# Designing a nanobody against a cyanobacterial DUF4926 protein

The target was a DUF4926 domain-containing protein from Cyanobacteriota, possibly one domain of a longer chain. Its site lay mainly on strands, with an acidic stretch around a tyrosine and a neighbouring segment bearing leucine and arginine.

Target sequence: MSKKIKIGEQVTLVENLPDLGLFRGQVGTVVQEYEPGVYDVEFRFLSGRDQLIVTTLRSGMLMPLHPVKR

Starting nanobody (VHH): QVQLQESGGGLVQTGGSLRLSCKASGRTSSIYRMAWSRQAPGKQREFVASIRVSNGYTYYSGSVKGRFTVSRDNAKETVYLQMNDLKPEDSAVYYCAALARPEGGPPYLFRRYWGRGTQVTVSS

Numbering is sequential along each chain, with no antibody scheme. All structures and binding outcomes here were computed, and none was measured. Every change was made in the binder, and each mutant was compared with the parent sequence, the best design at that point.

## CDR3 and the flanking loops

The first mutant, p.Tyr59Lys with p.Tyr108Leu, ranked lower. Binder Tyr59 had hydrogen-bonded to target Glu33 and lain along the stretch up to Pro36, while binder Tyr108 had rested on target Arg58 and Met61. The mutant could not be docked with confidence, so neither change could be singled out.

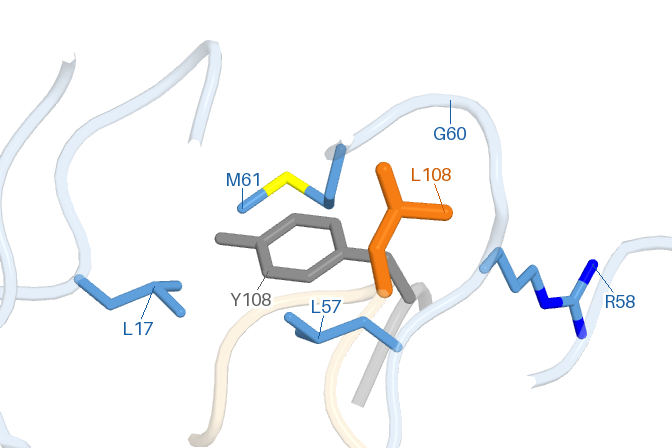
The p.Tyr108Leu change near target Arg58 and Met61, with the old side chain gray, the new one orange and target residues blue. Each close-up shows one of several predicted models, with close polar atoms joined by dashes; the description keeps to bonds found in a majority of the models.

Pairing p.Phe110Thr with p.Arg112Leu also gave a predicted loss, and no reliable pose. In CDR3, Phe110 had covered target Val38, Thr56 and Arg58, and Arg112 had formed a salt bridge with target Asp40. Threonine offers less surface, and leucine cannot pair with an acid.

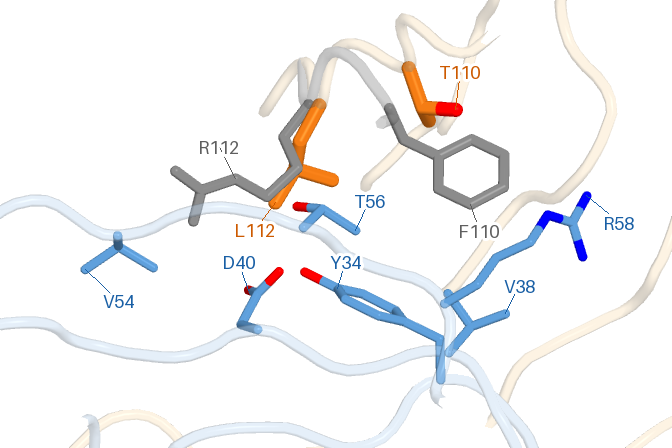
The p.Phe110Thr and p.Arg112Leu changes, laid onto the parent's pose near target Val38, Asp40 and Thr56.

The combination of p.Tyr32Asp, p.Arg33Tyr, p.Arg52Asn and p.Leu109Thr brought a large predicted gain and became the parent sequence. In CDR1, position 32 left target Glu35 for a salt bridge with target Arg58, and Tyr33 lay against target Tyr34, Glu35 and Val38. Binder Tyr33 and Asn52 hydrogen-bonded to Glu35, where the arginines had made salt bridges. Binder Thr109 kept target Leu57 and exchanged Leu20 for Leu17. CDR2 also shifted, bringing its Tyr57 onto target Glu35 and Pro36. The credit belonged to the set as a whole.

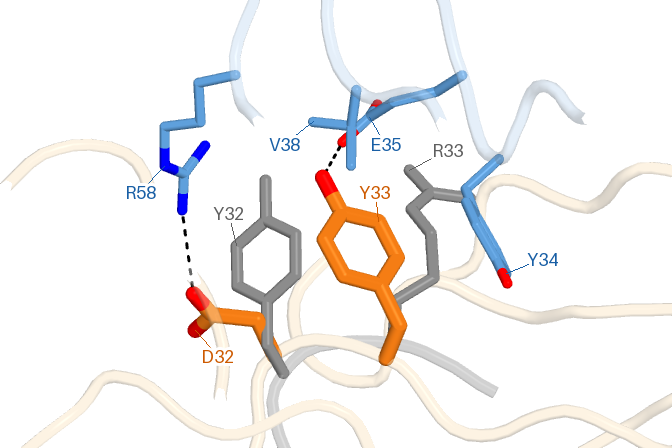
The p.Arg33Tyr and p.Tyr32Asp changes beside target Tyr34, Glu35, Val38 and Arg58.

## CDR2 and CDR1 around the acidic stretch

On its own, p.Asn55Ile ranked far lower. Both side chains only grazed target Glu35, so the contacts did not explain the drop. An effect on the shape of CDR2 was one possibility.

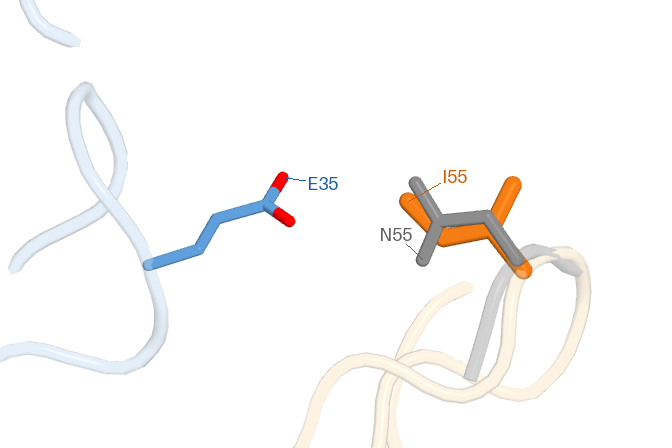
The p.Asn55Ile change near target Glu35.

A large predicted loss followed p.Asp32Lys with p.Thr109Leu, and no dependable pose emerged. Lysine put a positive charge where aspartate had paired with target Arg58. Since Leu109 had fitted the starting complex, repulsion at binder position 32 seemed the likelier cause.

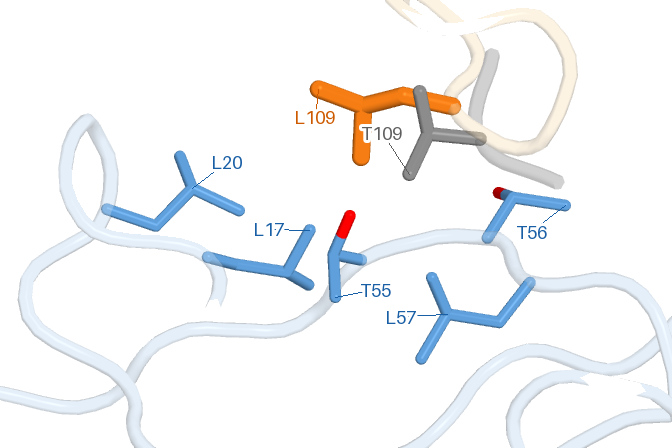
The p.Thr109Leu change among target Leu17, Leu20 and Leu57.

Tested alone, p.Tyr59Lys ranked higher and was carried forward. By then binder Tyr59 had lost its hydrogen bond and merely leaned on target Glu33 and Tyr34. Lysine made a salt bridge with Glu33, probably a better use of this acidic surface. The first mutant had carried the same change, but in another background and alongside p.Tyr108Leu.

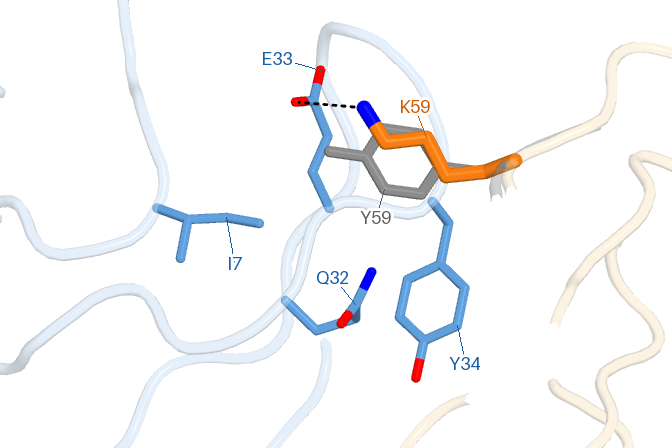
The p.Tyr59Lys change beside target Gln32, Glu33 and Tyr34.

The mutant carrying p.Tyr33Gly and p.Tyr57Phe fell far down the ranking, and its placement was uncertain. Glycine removed the whole side chain that had covered target Tyr34, Glu35 and Val38. That probably mattered more than the hydroxyl lost from binder position 57.

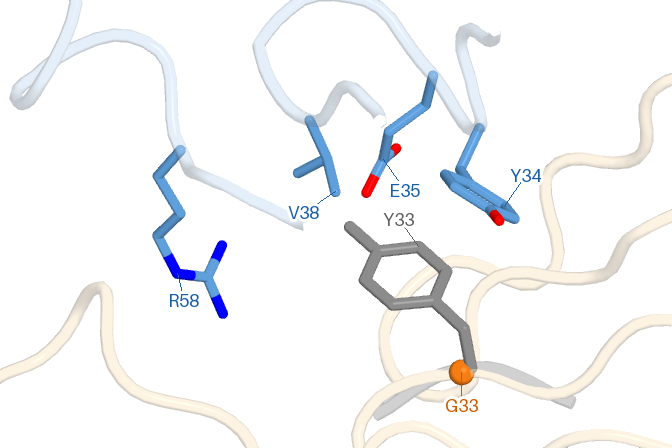
The p.Tyr33Gly change, laid onto the parent's pose near target Tyr34, Glu35 and Val38.

Combining p.Asn55Ile with p.Thr109Ser produced a predicted loss. Binder Ile55 again scarcely reached target Glu35. Serine, lacking threonine's methyl group, only brushed target Leu17, Thr56 and Leu57. Looser packing may have contributed, although Ile55 had already been unfavorable alone.

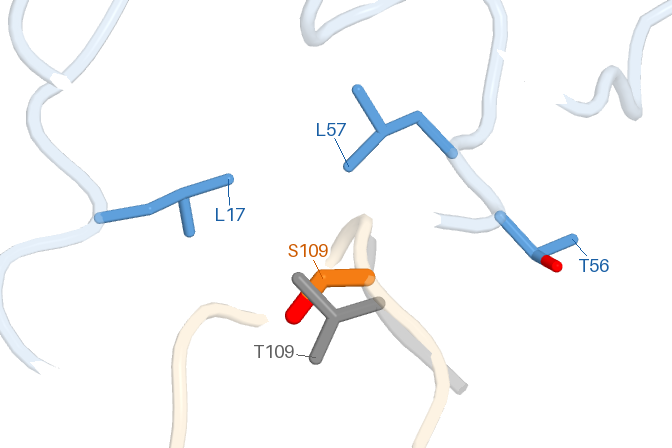
The p.Thr109Ser change near target Leu17, Thr56 and Leu57.

## The surface around target Tyr34 and Thr56

With p.Tyr33Gln and p.Arg112Gln, the design ranked far lower and had no trustworthy pose. Binder Arg112 had hydrogen-bonded to target Tyr34 and Thr56 while pairing with Asp40. Glutamine could supply neither that charge nor the broad ring of binder Tyr33.

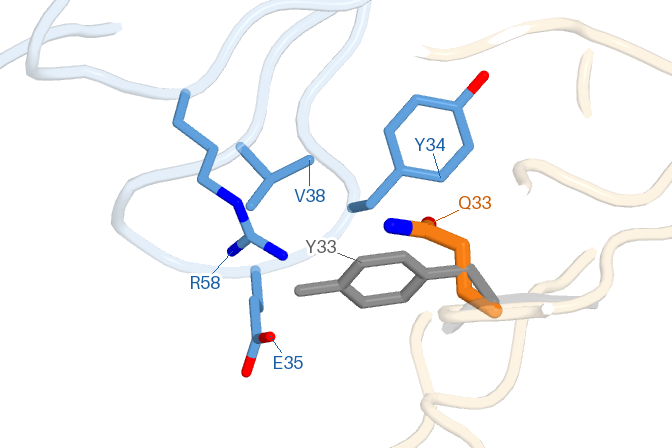
The p.Tyr33Gln change, laid onto the parent's pose near target Tyr34, Glu35 and Val38.

The changes p.Tyr57Thr and p.Arg112Met likewise gave a large predicted loss, with the binding mode unresolved. Threonine shortened the side chain that had lain on target Glu35 and Pro36. Methionine kept much of arginine's length, but not the charged tip that had engaged target Asp40.

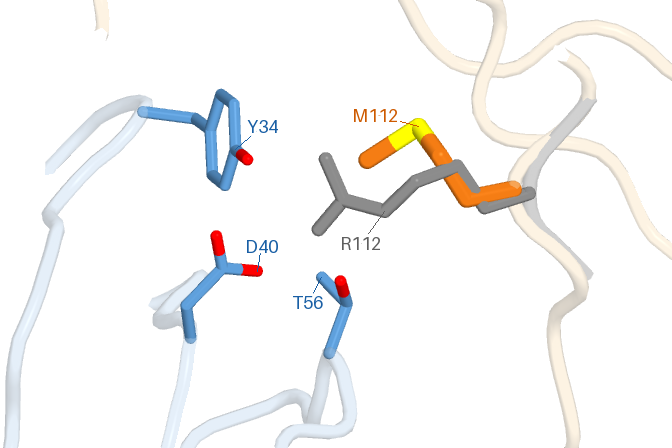
The p.Arg112Met change, laid onto the parent's pose near target Tyr34, Asp40 and Thr56.

Introducing p.Leu99Phe and p.Phe110Tyr lowered the rank sharply. Both CDR3 positions kept their partners, and Tyr110 even added a hydrogen bond to target Arg58. Elsewhere, binder Lys59 lost its salt bridge, and binder Tyr33 and Arg112 lost their contacts with target Tyr34. The extra bulk may have nudged the nanobody out of its fit.

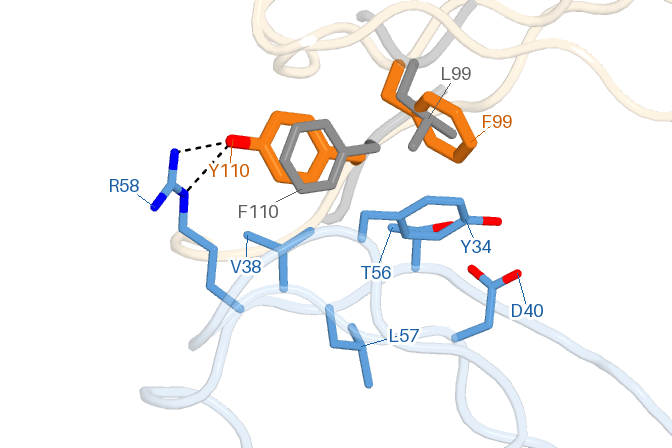
The p.Phe110Tyr and p.Leu99Phe changes beside target Tyr34, Val38, Thr56 and Arg58.

The pair p.Tyr33Ile and p.Thr109Phe ranked about level with the parent sequence and was not kept. Isoleucine preserved the packing on target Tyr34, Glu35 and Val38 without the hydrogen bond. Phenylalanine reached target Leu17 and Leu20 but left Leu57. This suggested that nonpolar packing did much of the work at binder position 33, unless the two changes offset each other.

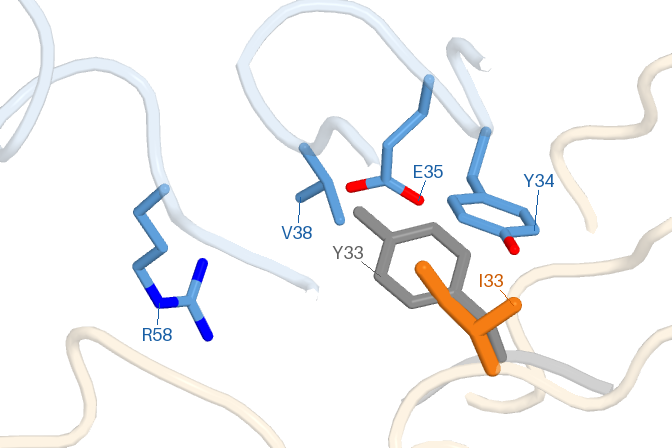
The p.Tyr33Ile change beside target Tyr34, Glu35 and Val38.

A predicted loss came from p.Tyr57Thr with p.Pro107Lys. Binder Thr57 left target Pro36 and hardly met Glu35. Binder Lys107 found no lasting partner where proline had grazed target Met61, and the Lys59 salt bridge disappeared. A pose survived with Thr57, however, which pointed to p.Arg112Met as the greater disruption in the earlier pairing.

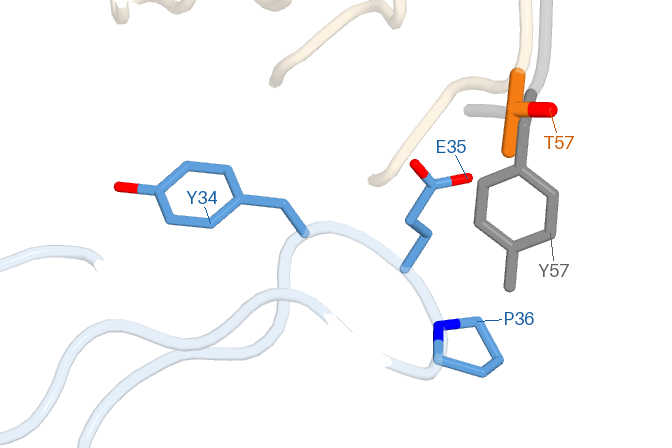
The p.Tyr57Thr change near target Glu35 and Pro36.

The mutant with p.Tyr33Gln and p.Lys59Tyr ranked much lower and could not be placed reliably. The reversion gave up the salt bridge to target Glu33, but an earlier parent with Tyr59 had docked well and differed from this mutant only at position 33. That implicated glutamine, presumably a poor substitute for the ring against target Tyr34 and Val38.

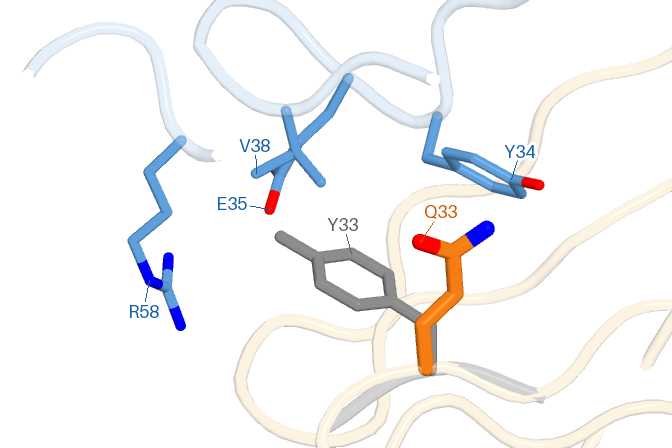
The p.Tyr33Gln change, overlaid on the parent's pose beside target Tyr34, Glu35 and Val38.

## CDR3 and the neighbourhood of target Arg58

Together, p.Arg101Pro and p.Arg111Glu gave a predicted gain and formed the new parent sequence. Neither position made steady contact with the target before or after, so the contacts offered no explanation. Proline may have stiffened CDR3, or the reduced positive charge may have helped.

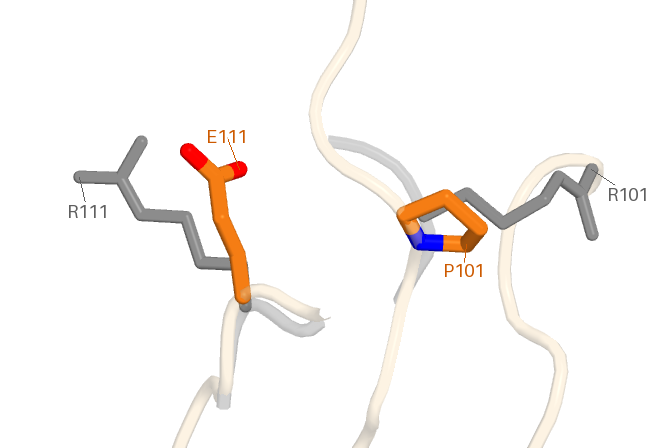
The p.Arg101Pro and p.Arg111Glu changes, with no target residue close enough to be drawn.

Restoring two starting residues through p.Tyr33Arg and p.Thr109Leu ranked lower. Binder Arg33 kept the packing and made a salt bridge with target Glu35, but brought its charge close to target Arg58. Binder Leu109 added target Leu20, while binder Pro106 lost Leu17 and binder Tyr108 lost Gly60. Repulsion or the shift in CDR3 could have outweighed the new contacts.

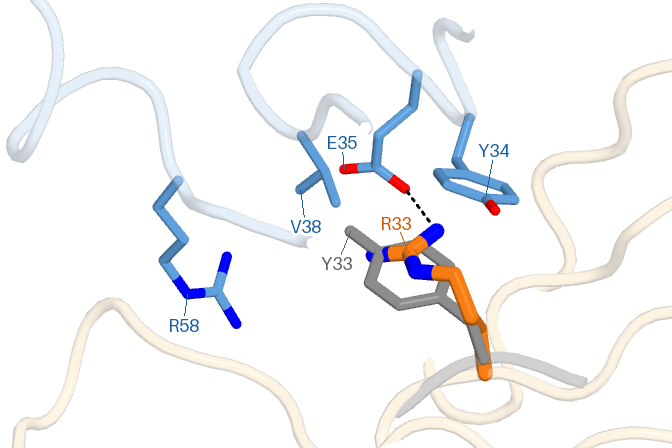
The p.Tyr33Arg change beside target Tyr34, Glu35, Val38 and Arg58.

For p.Phe110Trp with p.Arg112Leu, the predicted loss was large and no convincing pose was found. Tryptophan may have crowded the space by target Val38, Thr56 and Arg58, while leucine removed the charge that had paired with target Asp40.

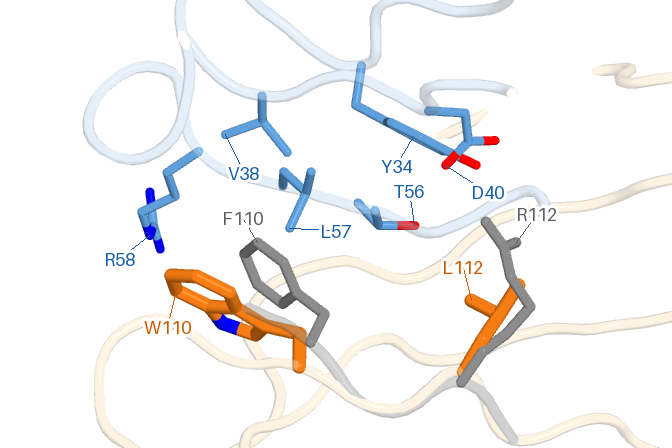
The p.Phe110Trp and p.Arg112Leu changes, laid onto the parent's pose near target Val38, Asp40, Thr56 and Arg58.

## The resulting complex

The best design carried p.Tyr32Asp, p.Arg33Tyr, p.Arg52Asn, p.Tyr59Lys, p.Arg101Pro, p.Leu109Thr and p.Arg111Glu. It ranked far higher than the start, with a confidently predicted interface.

Final sequence: QVQLQESGGGLVQTGGSLRLSCKASGRTSSIDYMAWSRQAPGKQREFVASINVSNGYTKYSGSVKGRFTVSRDNAKETVYLQMNDLKPEDSAVYYCAALAPPEGGPPYTFERYWGRGTQVTVSS

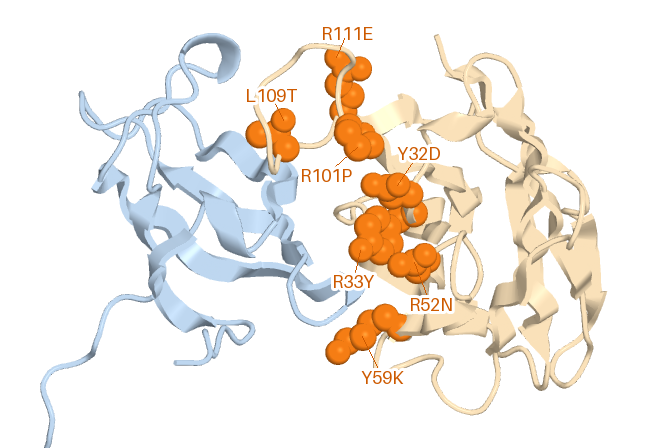
The final complex, with the target pale blue, the binder pale orange and side chains differing from the start as orange spheres.

## What this target wants from a binder

The predictions favored matching charges locally: binder Asp32 with target Arg58, binder Lys59 with target Glu33, and binder Arg112 with target Asp40. Every mutant that replaced Arg112 lost its pose, although each carried a second change.

They also favored close packing around target Tyr34 and Val38, supplied by binder Tyr33, Phe47, Leu99 and Phe110. Position 33 appeared to suit a bulky, largely nonpolar side chain, with isoleucine a possible alternative. Target Glu35 was served by neutral hydrogen bonds from binder Tyr33 and Asn52, with the ring of binder Tyr57 alongside. In CDR3, Tyr108 and Phe110 made backbone hydrogen bonds to target Arg58 and Thr56, and Thr109 rested on target Leu17 and Leu57. Away from the contacts, binder Pro101 and Glu111 were favored as a pair.

The clearest binder residues to avoid were Ile55 and Gln33. On evidence from paired changes, the predictions also disfavored positive charge at 32 or 33, glycine at 33, a short side chain at 57, and extra bulk at 99 and 110.